A tryptophan lies on a helix of this Eubacteriales metallophosphoesterase, among aromatic neighbours, a methionine and several charged side chains. That surface is the site for a 63-residue minibinder built around a β-sheet.

Target sequence: MIYITGDTHGEQSRFYDRRLLPDGVLTENDYLIVCGDFGYVFRNDTTERLFLNDLERLPYTVLFVDGNHENFNALYEFPTVEWHGGRVHKVRENILHLMRGEIYEIEGKTFFAMGGAYSIDGYMRTEGFSLWRQELPDKEEYENAAKNLKAHGFKVDYILTHTMPREMVLRFGKNPDAHEMELSGFLEWVMYETDFKHWYCGHWHADLDLTEKFTILWFDIRTIE

Starting binder: RRRRRRRGRRRYEFEAIVPADDDDDDDDDDYEHVVVRIERDEDGDTFDMSFEIYDSDGNLIES

Structure prediction before any mutation:
């Protein structure tokens, strides 16, 4: 079973929802995908490590794309391993960061992951403590995404991001920020060039089917079938 | 605005004029000109992407 949700921001209750903990049913071969702003690798302090230890006891595997509220220096120090055809940072044995531009195969379905977003509140945060330069992709990450999409014939079953394509930002009724337009423009290019079944994102603090193929998630927990 | 496809290369481009700051900035008459270009070979491995922000005077302020 593959479940998906939006921003958790270090809040534990989502992971213990009754839908995710049917008695003795789920295993490490069942998944919850978090669409960015995971929030358990942010302050990099004792409290967060205790929360990660609690999440490590979950019977299922947690997967997350990165958002704009992650400690990227701490995140990138975790081991990089090959997992289901792509690279991940292994935060714990059952807690895996889906790296930018990677494509994974899970339960016979392909997933393209492209984390990141722009922080409009970045002026209020301190770099190296609550704001990180890596919140937006670099050239190598964009090249990795394009390379992997091409190797898959620009066809995947699901796309997982934190922010969304420029056209979808406009459709949601927001103005795309100039500083995010590199990423939201790249994602718009992906949306036009790629054959996909469904796109899931977070970041925008809504539970909304924007189109038949495009969903913003926040608190909702959905099943990918 | 998109450019025409060239001989075995695909090109995607847009240009946008946006307010200089969308977050509670009182100076809404400042606009940034944003350009994103993506180009790739259909048959090869090349992928080129550029991102440029220009101020209202036409000066490049980010790339």
């Amino acid at each position: 079973m593959i479940y998906i949700t939006g921003d958790t921001h270090g809040e534990q209750s989502r992971f213990y929802d009754r839908r995710l903990l049917p008695d003795g049913v789920l295993t490490e071969n069942d998944y919850l995908i978090v669409c960015g702003d995971f929030g358990y690798v942010f302050r990099n302090d004792t409290t967060e490590r205790l929360f990660l230890n609690d999440l490590e006891r979950l019977p299922y595997t947690v997967l997350f794309v990165d958002g704009n509220h992650e400690n990227f220096n701490a995140l990138y120090e975790f081991p990089t391993v090959e997992w289901h055809g792509g690279r991940v940072h292994k935060v714990r044995e059952n807690i895996l960061h889906l790296m930018r531009g990677e494509i994974y195969e899970i339960e016979g379905k392909t997933f393209f992951a492209m984390g990141g977003a722009y922080s409009i509140d970045g002026y209020m945060r301190t770099e190296g403590f609550s704001l990180w330069r890596q919140e937006l992709p670099d050239k190598e990450e964009y090249e990795n995404a394009a390379k992997n999409l091409k190797a898959h014939g620009f066809k995947v079953d699901y796309i997982l991001t934190h922010t969304m394509p420029r056209e979808m930002v406009l459709r949601f009724g927001k103005n795309p920020d100039a500083h995010e337009m590199e990423l939201s423009g790249f994602l718009e290019w992906v949306m036009y060039e790629t054959d996909f079944k469904h796109w899931y994102c977070g970041h925008w603090h809504a539970d909304l089917d924007l189109t038949e193929k495009f969903t913003i998630l926040w608190f909702d927990i959905r099943t990918i079938e | 605005r998109r450019r025409r496809r060239r001989r075995g290369r695909r090109r995607y481009e847009f240009e946008a004029i946006v307010p200089a700051d969308d977050d509670d900035d009182d100076d809404d008459d400042d606009y940034e000109h944003v350009v994103v270009r993506i180009e790739r070979d259909e048959d090869g491995d090349t992928f080129d992407m550029s991102f440029e922000i220009y101020d209202s005077d036409g000066n490049l302020i980010e790339s």

Every structure and outcome here is computed, and none is measured. Each variant mutates the baseline, the best binder so far, and is compared with it.

Problem: What does Tyr12Leu/Glu62Asp do to the starting binder?

Solution: Predicted binding is far weaker, and the variant cannot be placed reliably on the target. Tyr12, on strand 2, lies against target Glu188, Trp189 and Tyr192 and hydrogen-bonds to Glu188, whereas loop residue Glu62 only grazes target His179. Losing the ring and hydroxyl is the likelier cause, though the mutations are not separated.

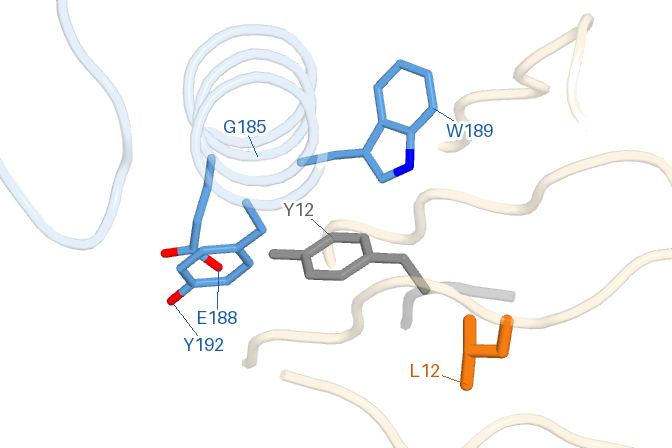
Tyr12Leu laid onto the earlier pose, with the old side chain gray, the new one orange, and target Gly185, Glu188, Trp189 and Tyr192 blue. Dashes in these pictures mark polar contacts in a single prediction; only those that persist from model to model count as bonds in the text.

Problem: How does Val18Leu/Asp45Trp fare?

Solution: It scores far below the baseline, again without a trustworthy pose. Val18, on strand 2, touches target Ala178 and Met181, and loop residue Asp45 forms a salt bridge with target Lys150. Both replacements are bulkier, and either might fit poorly.

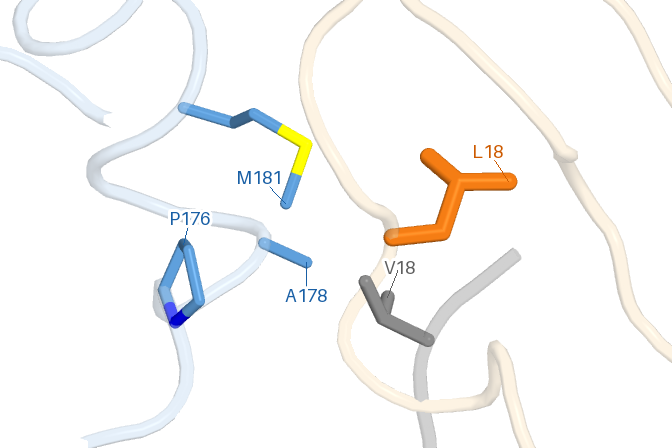
Val18Leu beside target Pro176, Ala178 and Met181.

Problem: What about Glu32Tyr, on strand 3?

Solution: Predicted affinity increases, making this the new baseline. The glutamate hardly reaches target Ala178 and His179, while the tyrosine rests on Ala178. A ring probably covers that small nonpolar side chain better than a carboxylate can.

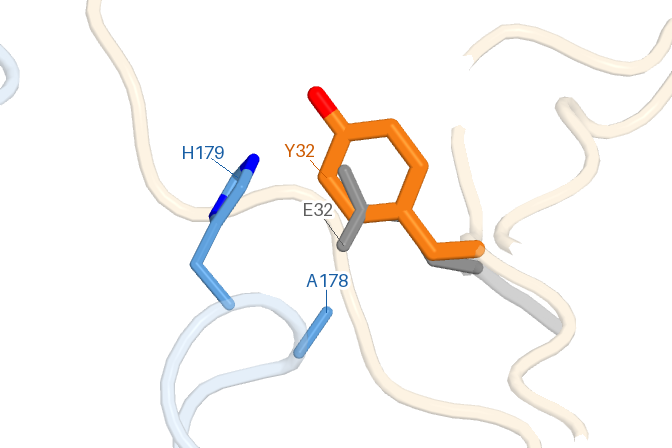
Glu32Tyr beside target Ala178 and His179.

Problem: What happens when Phe14Trp enlarges a ring on strand 2?

Solution: The mutation is expected to hurt badly, and no dependable pose emerges. Phe14 fits against target Arg166, Met181 and Gly185. Glycine leaves a hollow on a helix surface, and this one may hold a phenyl ring but not an indole.

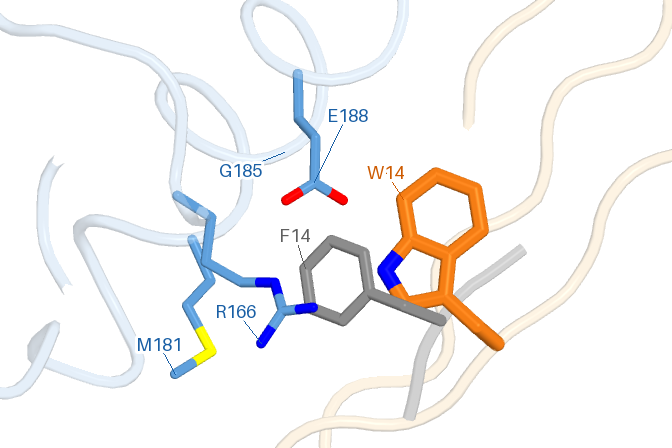
Phe14Trp laid onto the earlier pose, with target Arg166, Met181, Gly185 and Glu188.

Problem: How does Phe51Asn, on strand 4, compare?

Solution: Predicted affinity decreases. Phe51 touches target Met181 and Glu182; asparagine keeps only Glu182, and the binder shifts. Its Ala16 and Val18 leave Met181 and its Ile53 leaves target Ala178, although Val18 picks up target Asp177 and binder Val36 reaches Met181. The cost may lie in this wider rearrangement.

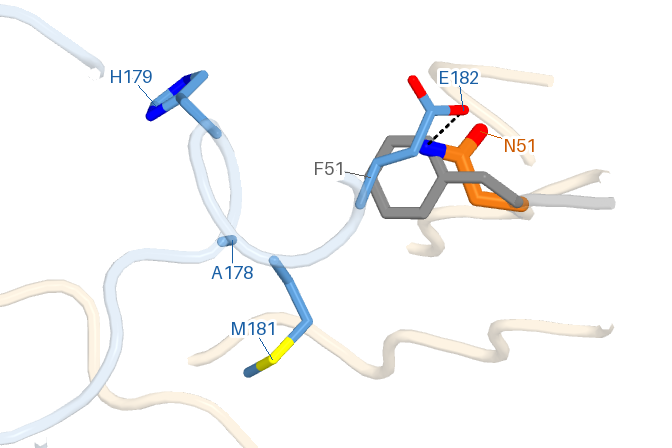
Phe51Asn with target Ala178, His179, Met181 and Glu182.

Problem: What follows from the loop mutation Asp22Pro?

Solution: The variant is predicted to bind better and becomes the baseline. Asp22 has no lasting contact, but proline settles against target Asn175 and Asp177, with a backbone hydrogen bond to Asn175. Stiffening the loop and removing a negative charge near Asp177 could both contribute.

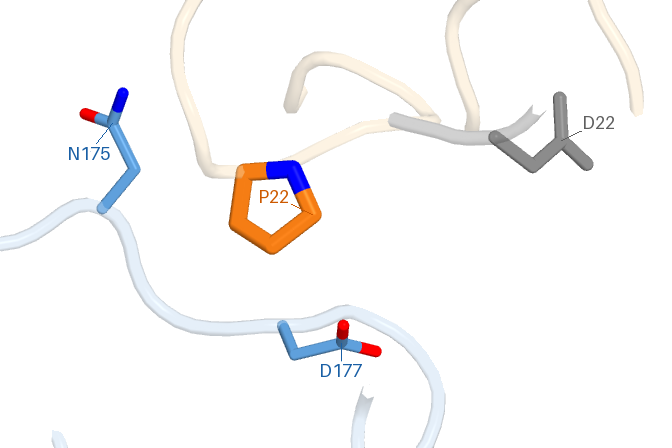
Asp22Pro near target Asn175 and Asp177, with the old binder laid onto the new pose.

Problem: What does Met49Ile/Phe51Ser do on strand 4?

Solution: Predicted binding is stronger, and both mutations are kept. Ile49 retains the methionine's contacts with target Tyr142, Glu182 and Phe186 and adds a backbone hydrogen bond to target Lys139. Ser51 gives up target Met181 but hydrogen-bonds to Glu182. Binder Pro19, Pro22 and Val36 also gain target Asn175, Ile120 and Met181, respectively. The ring at position 51 thus appears dispensable here, though neither mutation can take sole credit.

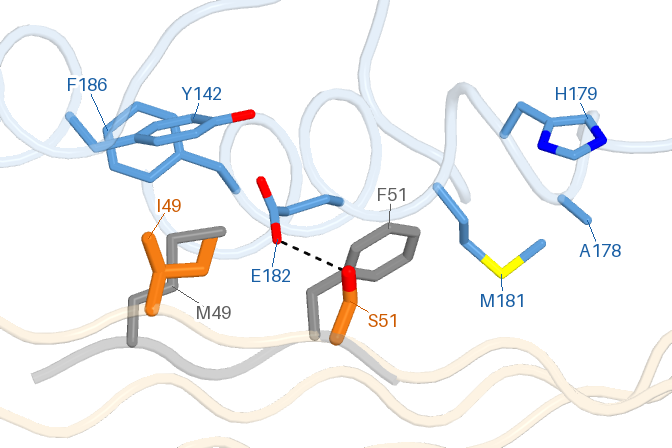
Met49Ile/Phe51Ser with target Tyr142, Met181, Glu182 and Phe186.

Problem: Where does Phe14Leu land?

Solution: It scores about level with the baseline and is not kept. Leucine holds target Arg166 and Met181 but loses Gly185, while binder Val36 gains target Glu182. A smaller nonpolar side chain seems sufficient.

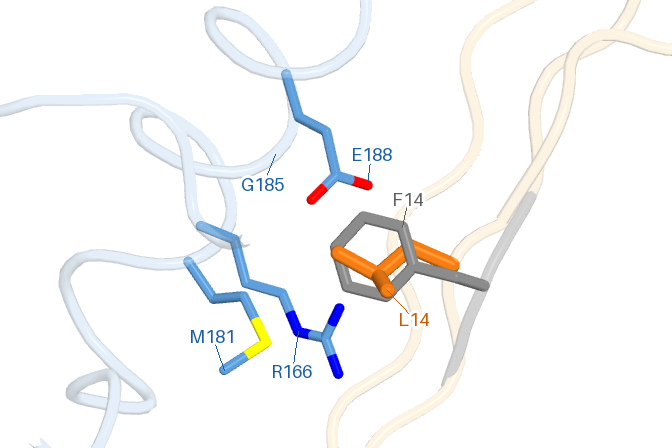
Phe14Leu with target Arg166, Met181, Gly185 and Glu188.

Problem: What is the effect of Glu15Arg/Val36Ile?

Solution: Predicted affinity decreases sharply. Position 15, on strand 2, has no stable contact either way, and position 36, on strand 3, touches target Met181 in both forms. A backbone hydrogen bond to target Lys150 merely moves from binder Asp43 to Glu42. These contacts do not explain the drop.

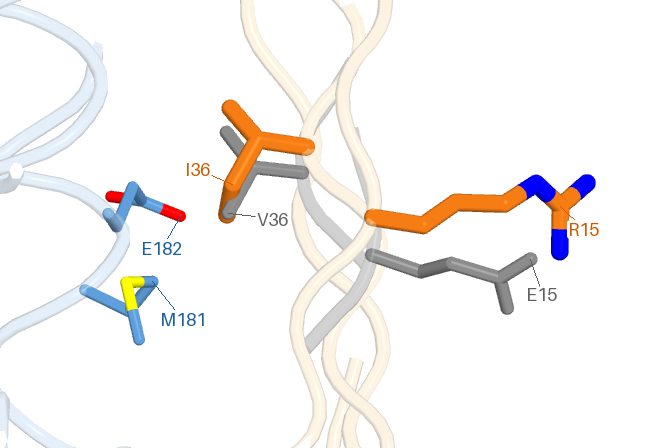
Glu15Arg/Val36Ile with target Met181 and Glu182.

Problem: How about Arg3Met/Phe14Leu?

Solution: Predicted binding is essentially unchanged, so the baseline stands. On strand 1, Met3 reaches target Glu193 where arginine had no regular partner, and Leu14 again keeps target Arg166 and Met181 without Gly185. The added contact brings no evident net gain.

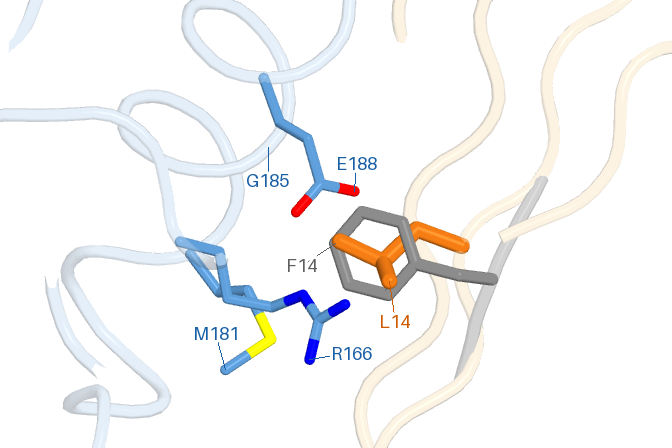
Phe14Leu among target Arg166, Met181, Gly185 and Glu188.

Problem: And Phe14Leu/Ile38Leu?

Solution: The pair is expected neither to help nor to hurt, and is set aside. Leu14 behaves as before. On strand 3, Leu38 covers target Phe186 and Trp189 just as isoleucine does, suggesting that this aromatic patch accepts either branching pattern.

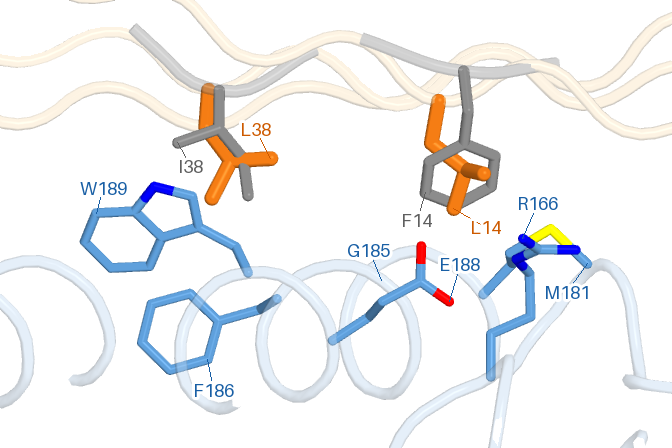
Phe14Leu/Ile38Leu with target Arg166, Met181, Phe186 and Trp189.

Problem: What comes of removing three charges with Asp26Ser/Arg40Met/Asp41Ser?

Solution: This variant scores above the baseline and replaces it. Met40, on strand 3, loses the arginine's salt bridge to target Glu193 but stays against target Phe154 and Trp189. Loop positions 26 and 41 make no persistent contact before or after. Binder Arg5 gains salt bridges to target Glu167 and Glu188, while nearing the like-charged target Arg166. Methionine may suit the aromatic surface better, but the mutations' shares are unknown.

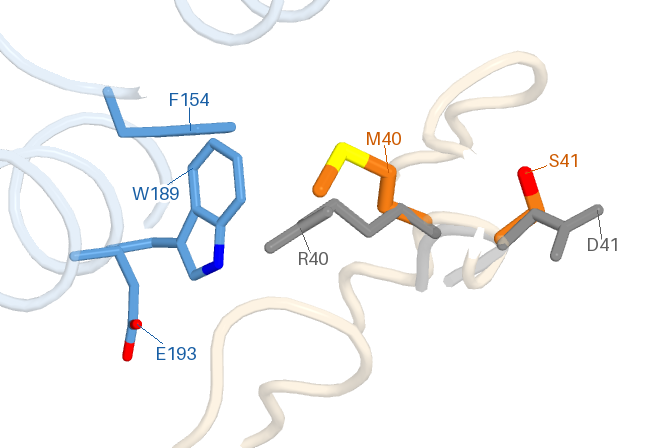
Arg40Met/Asp41Ser with target Phe154, Trp189 and Glu193.

Problem: What does Phe14Leu/Ala16Glu do on strand 2?

Solution: Predicted affinity holds roughly steady, and the baseline stays. Glu16 keeps the alanine's contact with target Met181 and adds a salt bridge to target Arg166. Leu14 again loses target Gly185, which binder Tyr12 picks up while leaving target Tyr192. The salt bridge may only repay the cost of taking water from its charges.

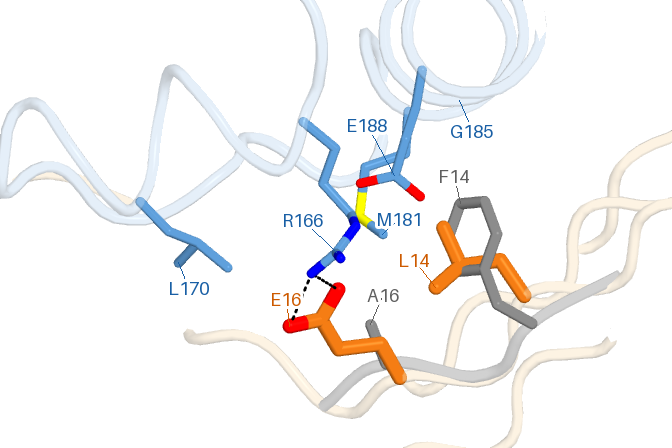
Phe14Leu/Ala16Glu with target Arg166, Leu170, Met181 and Gly185.

Problem: How does Asp23Gly/Phe47Ser/Glu62Pro turn out?

Solution: It is predicted to bind far worse. Phe47, on strand 4, spans target Tyr142, Glu143, Ala146, Phe186 and Trp189, while serine only skims the first three. In the loops, Gly23 loses a faint contact with target Ile120, and Pro62 loses the hydrogen bond Glu62 now makes to target His179. The missing ring is the likeliest cause, although the loop mutations may contribute.

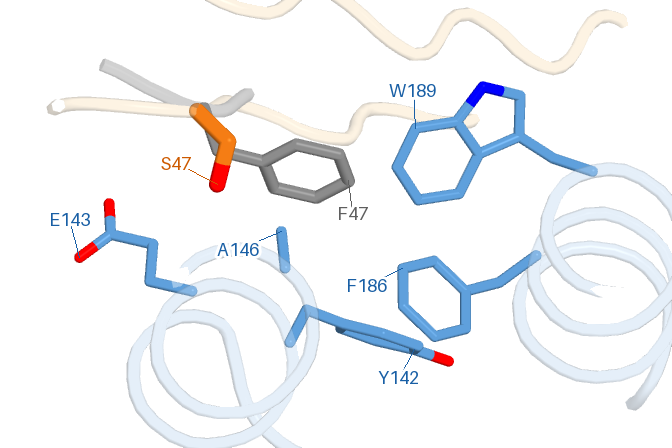
Phe47Ser with target Tyr142, Glu143, Ala146, Phe186 and Trp189.

Problem: What is the result of Arg5Glu/Arg7Asn/Tyr32Phe?

Solution: It scores on a par with the baseline and is not adopted. Position 5, on strand 1, loses its salt bridges to target Glu167 and Glu188, and both it and loop position 7 leave target Tyr192. Binder Arg6 moves onto Tyr192 and the like-charge approach to target Arg166 disappears, which may compensate. Phe32 still covers target Ala178, apparently without needing a hydroxyl.

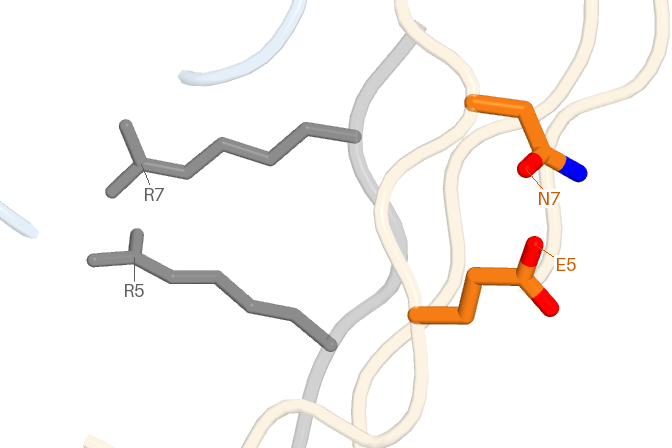
Arg5Glu/Arg7Asn, with the old binder laid onto the new pose and no target residue near enough to draw.

Problem: What does Arg3Met/Asp45Glu change?

Solution: Predicted binding stays about the same, and neither mutation is kept. Met3 lies against target Arg166, replacing a like-charge encounter, while Glu45 loses the aspartate's salt bridge to target Lys150. Hydrogen bonds from binder Arg7 and Gly8 to target Tyr192 and Glu193 also go. Gains and losses may cancel, or each may matter little.

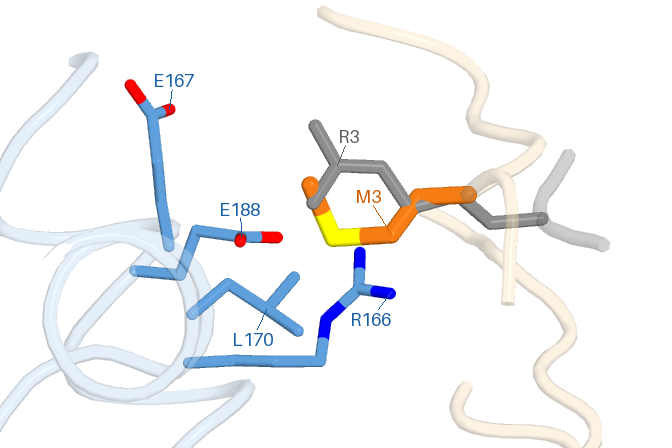
Arg3Met with target Arg166, Glu167, Leu170 and Glu188.

The best design overall carries Asp22Pro/Asp26Ser/Glu32Tyr/Arg40Met/Asp41Ser/Met49Ile/Phe51Ser. It is predicted to bind far better than the starting binder, with a confidently modelled interface.

Final binder: RRRRRRRGRRRYEFEAIVPADPDDDSDDDDYYHVVVRIEMSEDGDTFDISSEIYDSDGNLIES

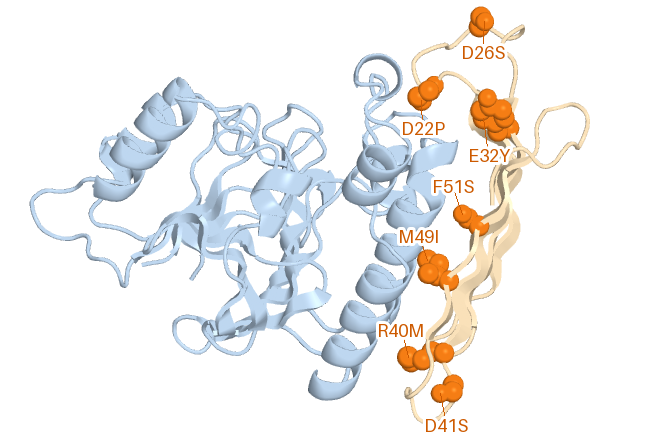
The whole final complex, with the target pale blue, the binder pale orange and side chains that differ from the start as orange spheres.

The predictions favor a largely nonpolar sheet face over target Met181, Phe186 and Trp189. Binder Tyr12 and Phe47 appear to anchor it and are best left aromatic, though each was replaced only alongside other mutations. Binder position 14 takes phenylalanine or leucine, position 38 isoleucine or leucine, and Met40 fits against target Phe154 and Trp189.

Around that core, they favor a ring at binder position 32 over target Ala178, proline at 22 beside target Asn175 and Asp177, and Ile49 together with Ser51 at target Glu182. Peripheral salt bridges seem negotiable, since they come and go with little net predicted effect.

They disfavor tryptophan at binder position 14 and Phe51Asn on its own. Binder valines 18 and 36 are also safest unchanged: the variants enlarging them score far below their baselines, although the accompanying Asp45Trp and Glu15Arg could be responsible.